The target was a DUF982 domain-containing protein: MPNTAAKLEPVVSTLAFFPLASRRDMVRGAAVTLDRLQGNDATIYWRATCRQLGAELLDLGCPEDVMRGEIMNFQDAVQMELMWLHRNEEARG

The starting antibody Fv, with heavy and light chains each numbered sequentially, was: VH: QVQLVQSGAEVKKPGASVKVSCKASGYTFTDNYMHWVRQAPGQGLEWMGYIAPGSGRAKYNEKFRGKATMTSDTSASTAYMELSSLRSDDTAVYYCARALDFDMYFLYWGQGTTVTVSS VL: DIVMTQSPSTLSASVGDRVTITCKASQDISDTLAWYQQKPGKAPKLLISDATKLQSGVPSRFSGSGSGTEFTLTISSLQPDDFATYFCQQHSFNTATFGQGTKLEIK

Structure prediction before any mutation:
Amino acid sequence: MPNTAAKLEPVVSTLAFFPLASRRDMVRGAAVTLDRLQGNDATIYWRATCRQLGAELLDLGCPEDVMRGEIMNFQDAVQMELMWLHRNEEARG
Amino acid sequence: QVQLVQSGAEVKKPGASVKVSCKASGYTFTDNYMHWVRQAPGQGLEWMGYIAPGSGRAKYNEKFRGKATMTSDTSASTAYMELSSLRSDDTAVYYCARALDFDMYFLYWGQGTTVTVSS
Amino acid sequence: DIVMTQSPSTLSASVGDRVTITCKASQDISDTLAWYQQKPGKAPKLLISDATKLQSGVPSRFSGSGSGTEFTLTISSLQPDDFATYFCQQHSFNTATFGQGTKLEIK
Repeated sequence: MPNTAAKLEPVVSTLAFFPLASRRDMVRGAAVTLDRLQGNDATIYWRATCRQLGAELLDLGCPEDVMRGEIMNFQDAVQMELMWLHRNEEARG
Repeated sequence: QVQLVQSGAEVKKPGASVKVSCKASGYTFTDNYMHWVRQAPGQGLEWMGYIAPGSGRAKYNEKFRGKATMTSDTSASTAYMELSSLRSDDTAVYYCARALDFDMYFLYWGQGTTVTVSS
Repeated sequence: DIVMTQSPSTLSASVGDRVTITCKASQDISDTLAWYQQKPGKAPKLLISDATKLQSGVPSRFSGSGSGTEFTLTISSLQPDDFATYFCQQHSFNTATFGQGTKLEIK
């Protein structure tokens, strides 16, 4: 696992939760889901997602301020991915 | 402990621009969006958009796209909102605000900056 | 685009009265609703989040109820400090919309 200070790529997959904003699978998955959902369903999905991730971080012993920062960075990454999806739709259209 | 302190009132002529500042303290500035909300005289509140201070990206309420420009200076822990091509109906109080957490419920507010646009 | 409609626009009441302010959403927003109090010359103050969750430091005479499209803010026994304008607010995952406000005045 984890202790390859010398070269680490990568310990990438061993950082399964952190940083959340670097989890491309999660960022893209959330953005695609938000893009498909309508109205209130998107809002409920997003609230549930943030609350779930926040709770998981706290359960891992993350301090509350660090958890807030992680969730904010994840939100920003998802918003960026959403903007990217919409920009591509405009270009087609 | 979270504190948002805005720049002072402004009086402008139509056609001018204005830049309102919001200095944040008591939290890590780059870990939260900074929102802007306006209130025209005798009117309700309108959410204008936000800046993500770390990346410099902004999201605008469509009504204010092209009117407002939101930026930040992370070294000064300060968010900015510039209004261009001012008209009399831009007369309002402009607030910066930070949400409670990752839901958009605004717990922390600046004191407001009154912008008056008159000929 | 979600429209938030408050009623009444103005409410006159006396100290000690029980008052109720209503907020209607143009579509189902579950419980993604907040209530704010605003006094003249001051920034809004968050009272209630998630339709019913009273914020720390807000007096227990304030309560919120509702889900879906209809929400109420109730003040069980009005105090002099409660004369103000009240706003409801919903949010999407990345936008927010306020109601037009309800001004609560001394009768």

All structures and binding effects were computed rather than measured, with a model scoring each interface.

The first variant combined heavy R98→Y, light S92→Y and light N94→Q, and was predicted to weaken binding greatly. Light N94 had hydrogen-bonded to target Q79, light S92 had grazed target T43, and heavy R98 had made no consistent contact. A longer amide or a bulky ring may have fitted poorly, but the complex could not be modelled reliably, so the cause remained open.

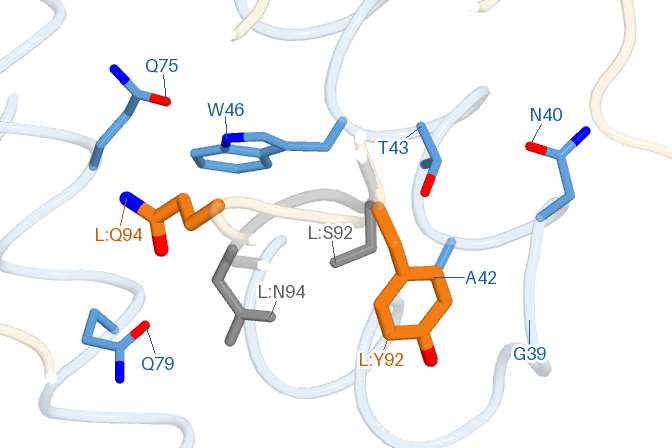
Light S92→Y and N94→Q near target T43, W46 and Q79, with old side chains in gray, new ones in orange and target residues in blue. Dashes in these pictures mark polar contacts in a single prediction; the discussion ignores those that don't recur across predictions.

Heavy D101→R with light N94→Q gave a far poorer predicted binder than the starting design. Heavy D101 had lain at the fringe of target R68, where a positive charge could have been repelled. No dependable structure emerged, and the light swap, shared with the previous variant, was also a possible cause.

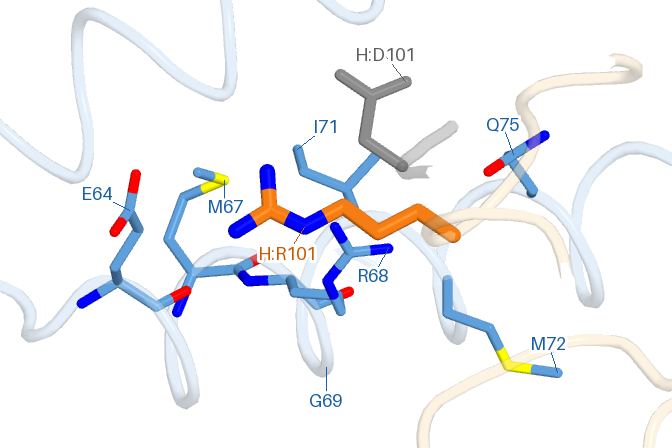
Heavy D101→R, overlaid on the earlier pose, near target M67, R68 and I71.

Heavy Y33→L with light F93→I was expected to reduce affinity sharply. Heavy Y33 had rested on target M72, and light F93 on a hydrophobic patch of target L34, A42, W46 and L82. Both swaps replaced a broad ring with a smaller branched chain and may have cost packing, although the new binding geometry was too uncertain to show it.

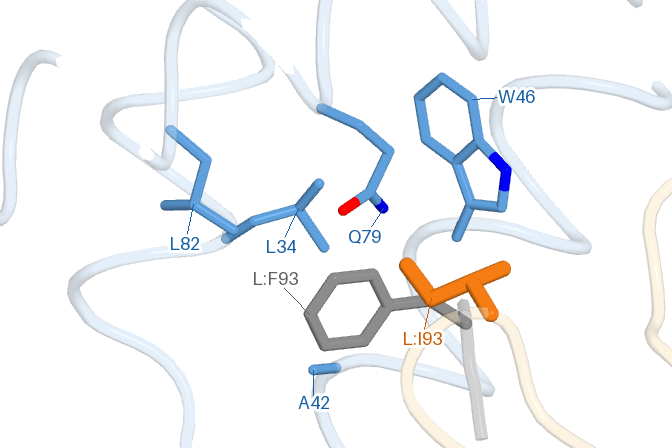
Light F93→I beside target L34, A42, W46 and L82.

The pair heavy N32→I and heavy D103→Q was far inferior by the score. Heavy N32 had only brushed target M72, whereas heavy D103 had formed a salt bridge with target R51. Neutral glutamine cannot supply that charge pairing, which offered a plausible explanation, but the variant could not be placed with confidence and neither swap was tested alone.

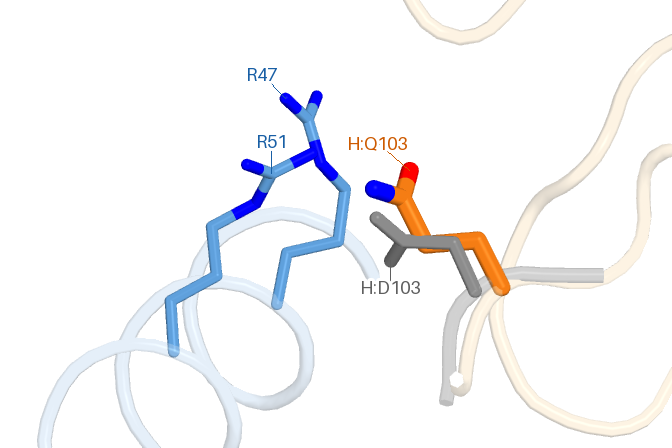
Heavy D103→Q beside target R47 and R51.

Heavy T30→W with light Q27→H was predicted to weaken binding severely. Both sites were peripheral, with heavy T30 just reaching target M72 and light Q27 just reaching target G39 and N40. These marginal contacts did not explain the loss, and the model gave no trustworthy arrangement for the variant.

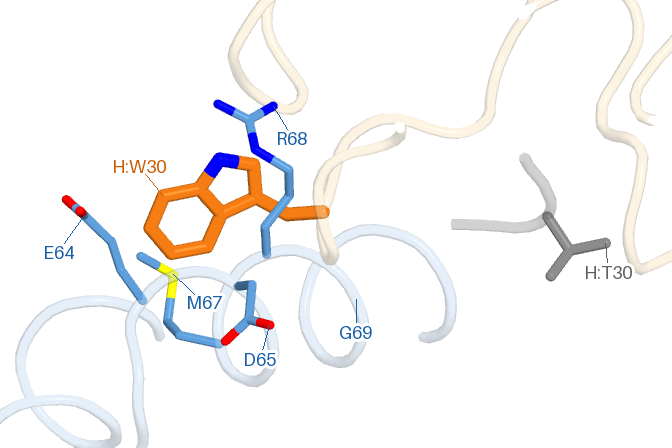
Heavy T30→W, overlaid on the earlier pose, near target D65, R68 and G69.

The single swap heavy Y33→R produced a much poorer predicted binder, with no well-defined binding mode. Tyrosine had lain against target M72, and aromatic rings are good partners for methionine's polarizable sulfur. A flexible, charged arginine probably could not provide the same surface, even with target D76 nearby.

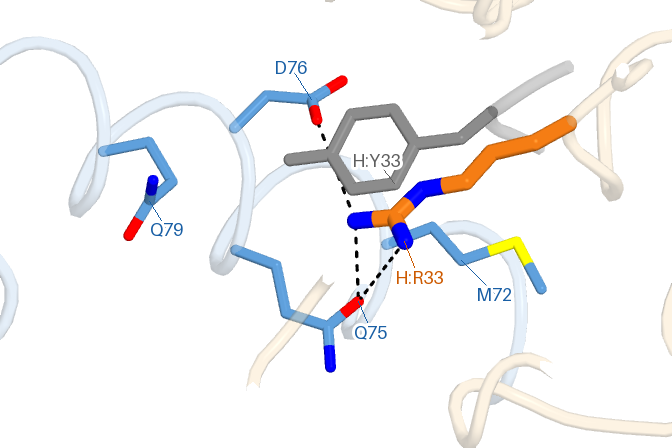
Heavy Y33→R near target M72, Q75, D76 and Q79.

Heavy R57→N, also made alone, was predicted to strengthen binding, and this variant became the working design. In CDR-H2, arginine had formed a salt bridge with target D76, hydrogen-bonded to its backbone and leaned on target M80. Asparagine hydrogen-bonded to D76 and packed against both residues. A compact amide apparently suited this helical surface well enough to outweigh the lost salt bridge.

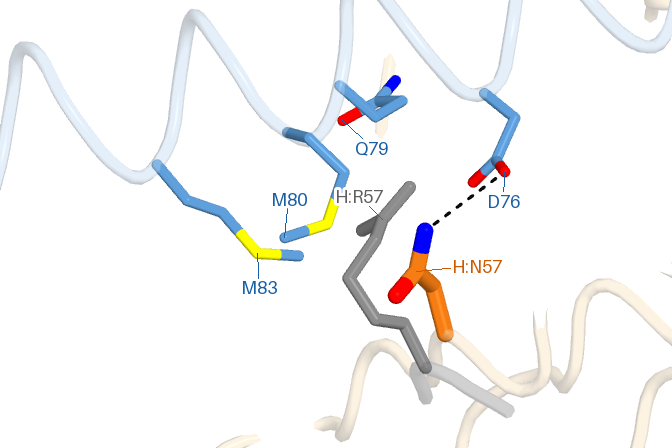
Heavy R57→N beside target D76, Q79 and M80.

Heavy N57→L, light S30→Q and light F93→E together were far inferior to the working design by the score. Leucine could not keep the side-chain hydrogen bond to target D76, and glutamate put a charge where light F93 had met the hydrophobic patch around target W46. Light S30 had only skimmed target N40. The first two changes in chemistry seemed the likelier causes, but no reliable complex was available to confirm this.

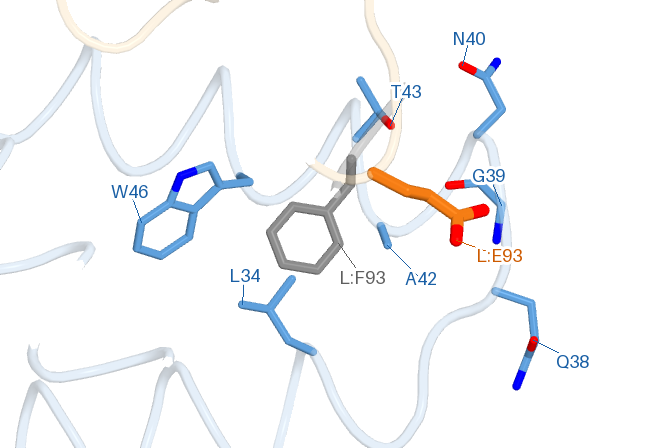
Light F93→E near target L34, A42, T43 and W46.

A variant carrying heavy P53→E, light Q27→Y and light N94→S was expected to reduce affinity greatly. Of the original residues, only light N94 had made a firm contact, its hydrogen bond to target Q79. Serine may have been too short to keep it, and removing the proline at the edge of target M72 may have loosened CDR-H2. The variant's position on the target was unresolved.

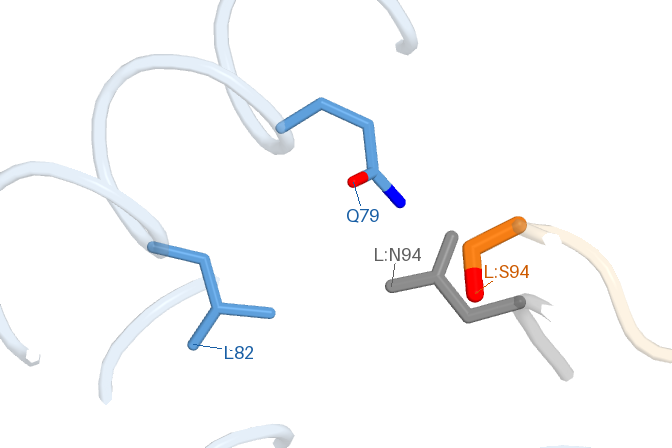
Light N94→S beside target Q79 and L82.

Heavy K59→M, light I29→N and light F93→V yielded a better predicted binder, and all three entered the working design. Heavy M59 packed against target Q79, which lysine had scarcely reached, while light N29 remained marginal to target N40. Light V93 held target L34, A42 and W46 but gave up T43 and L82. Elsewhere, heavy D31 gained contact with target G69. The new packing may have offset the smaller light-chain side chain, though no single swap could be credited.

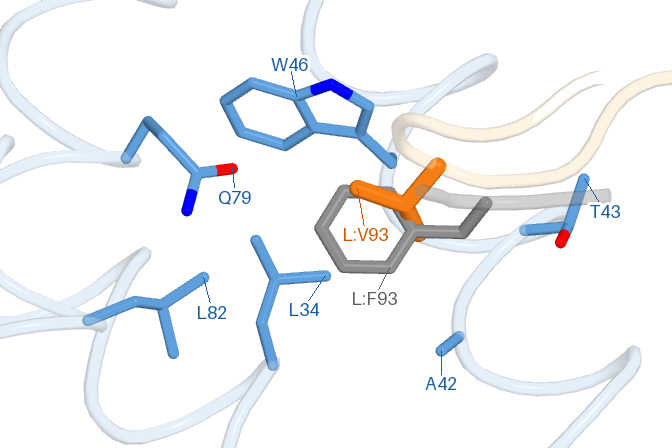
Light F93→V among target L34, A42, T43, W46 and L82.

Combining heavy P53→Q, D101→Y and F102→A was predicted to weaken binding drastically. Heavy F102, in CDR-H3, had nestled against target C50, R51, M67 and I71, whereas the other two residues had made only glancing contacts. Alanine probably left that largely nonpolar site unfilled, but the swaps were not separated and no convincing complex was obtained.

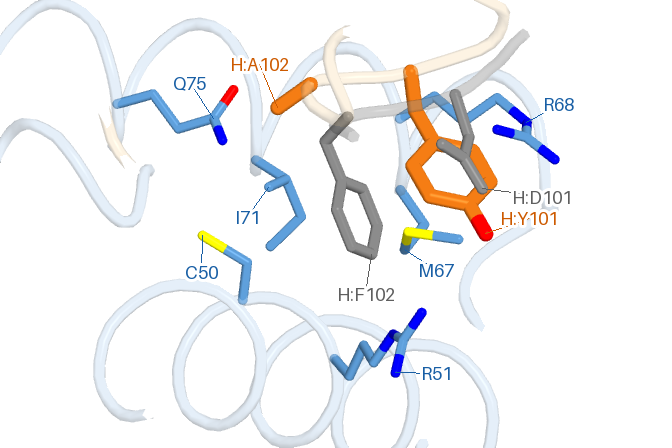
Heavy F102→A and D101→Y, overlaid on the earlier pose, near target C50, R51, M67, R68 and I71.

Heavy N32→Y with light V93→F was expected to enhance affinity, and both swaps were carried into the working design. Where asparagine had hardly reached target M72, heavy Y32 packed against target R68 and hydrogen-bonded to it, a pairing that suits tyrosine's flat ring and hydroxyl. The restored light F93 recovered target L82 and a backbone hydrogen bond to target T43. Either swap, or both, could have produced the gain.

Nearby contacts shifted as well. Heavy D31 moved from target G69 to R68, heavy Y50 hydrogen-bonded to target Q79, and heavy D101 replaced light D50 in a salt bridge with target R51.

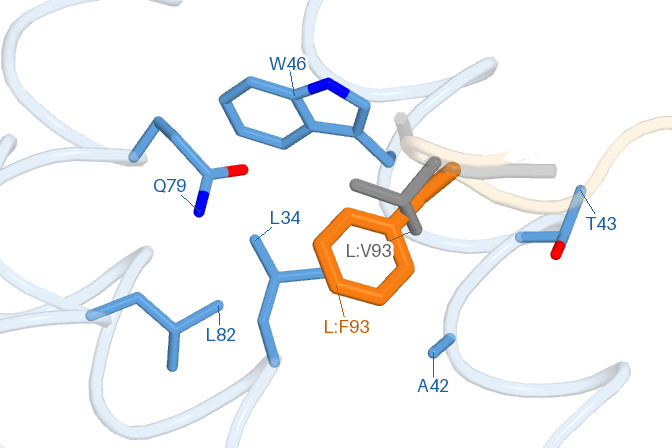
Light V93→F among target L34, A42, T43, W46 and L82.

Heavy T30→K, heavy Y33→W and light T32→A made a far poorer predicted binder than the working design. Heavy W33 spread across target M72, Q75, D76 and Q79 but lacked tyrosine's hydrogen bond to the D76 backbone. Heavy K30 stayed peripheral, and light A32 still touched target R47. The light chain gained contacts with target R47 and R51, while heavy Y32 and Y50 lost their hydrogen bonds to target R68 and Q79. This suggested an unfavorable shift toward the light chain.

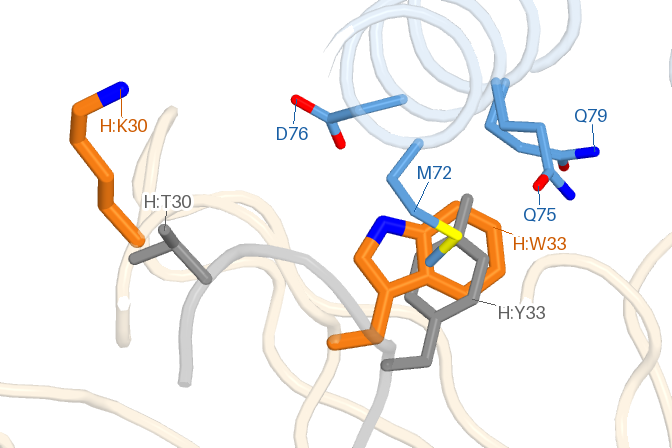
Heavy Y33→W and T30→K, shown with target M72, Q75, D76 and Q79.

Heavy D31→N alone left predicted binding essentially unchanged and was not kept. Asparagine preserved the packing against target R68 and added hydrogen bonds to target D65 and the backbones of D65 and G69. Meanwhile, the salt bridge between heavy D101 and target R51 disappeared. The changes may have cancelled, or the new bonds may have offered little over those made with water.

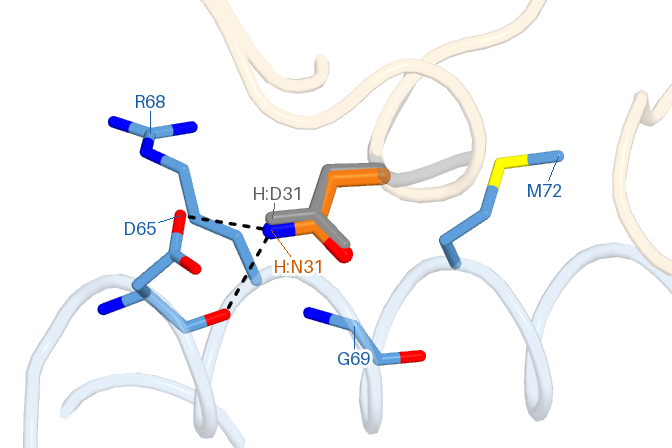
Heavy D31→N near target D65, R68 and G69.

With heavy Y33→W, heavy A99→V and light T32→A, the design was far inferior by the score. Heavy V99 added packing against target M72, but tryptophan again lacked the bond to the target D76 backbone. Light-chain contacts with target R47 and R51 again grew, while heavy Y32 lost its hydrogen bond to target R68 and heavy D101 its salt bridge. The recurrence implicated the two shared swaps, heavy Y33→W and light T32→A, without distinguishing between them.

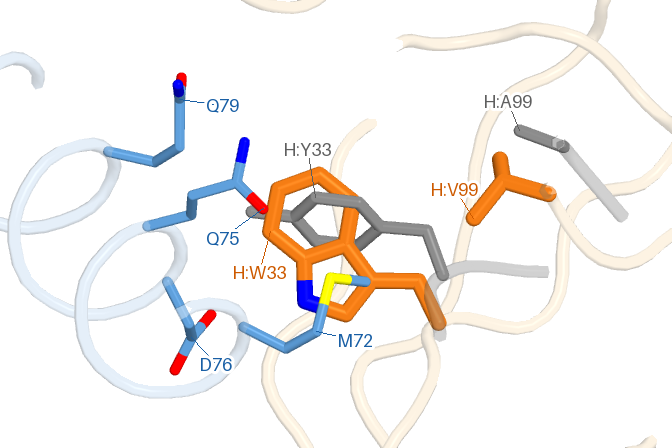
Heavy Y33→W and A99→V near target M72, Q75, D76 and Q79.

Heavy S55→H, light S30→E and light N94→T were together expected to reduce affinity. Heavy H55 exchanged a hydrogen bond to target D76 for one to target N73. Light E30 reached target R47 and kept its backbone bond to target N40, but lost serine's side-chain bond. Light T94 and heavy Y50 no longer hydrogen-bonded to target Q79. The new contacts apparently did not compensate for these short polar links.

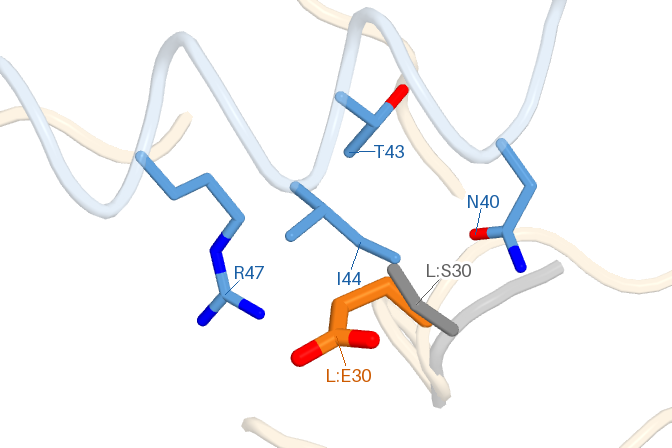
Light S30→E beside target N40, T43, I44 and R47.

The best design overall carried heavy N32→Y, R57→N and K59→M with light I29→N, and was a far better predicted binder than the start, with a confidently modelled interface. Its sequence was: VH: QVQLVQSGAEVKKPGASVKVSCKASGYTFTDYYMHWVRQAPGQGLEWMGYIAPGSGNAMYNEKFRGKATMTSDTSASTAYMELSSLRSDDTAVYYCARALDFDMYFLYWGQGTTVTVSS VL: DIVMTQSPSTLSASVGDRVTITCKASQDNSDTLAWYQQKPGKAPKLLISDATKLQSGVPSRFSGSGSGTEFTLTISSLQPDDFATYFCQQHSFNTATFGQGTKLEIK

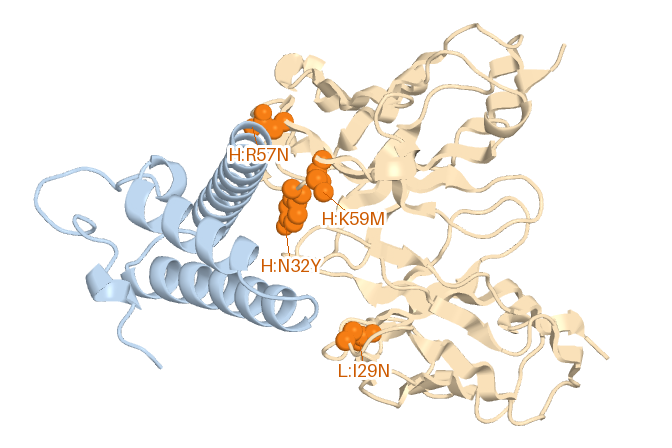
The final complex, with the target in pale blue, the binder in pale orange and side chains that differ from the start as orange spheres.

Against this helical target, the predictions favored aromatic anchors surrounded by compact polar residues. Heavy F102 occupied the site around target C50, M67 and I71, and light F93 covered target L34, A42, W46 and L82. Valine at light 93 appeared in one improved variant, so a ring there was not indispensable. Tyrosines at heavy 32 and 33 combined packing with hydrogen bonding, the first at target R68 and the second along target M72 to D76.

Around those anchors, the favored side chains were small, neutral hydrogen-bond partners: heavy S55 and N57 for target D76, light S30 for target N40, and light N94, assisted by the larger heavy Y50, for target Q79. Aspartates at heavy 101, heavy 103 and light 50 matched the positive patch of target R47 and R51.

The clearest choices to avoid were arginine at heavy 33 and, less severely, at heavy 57. Evidence from combined swaps also argued against trimming heavy F102, placing a charge at light 93, removing the CDR-H3 aspartates, replacing light N94, or pairing heavy W33 with light A32. Added contacts generally brought no predicted benefit when they displaced several established hydrogen bonds.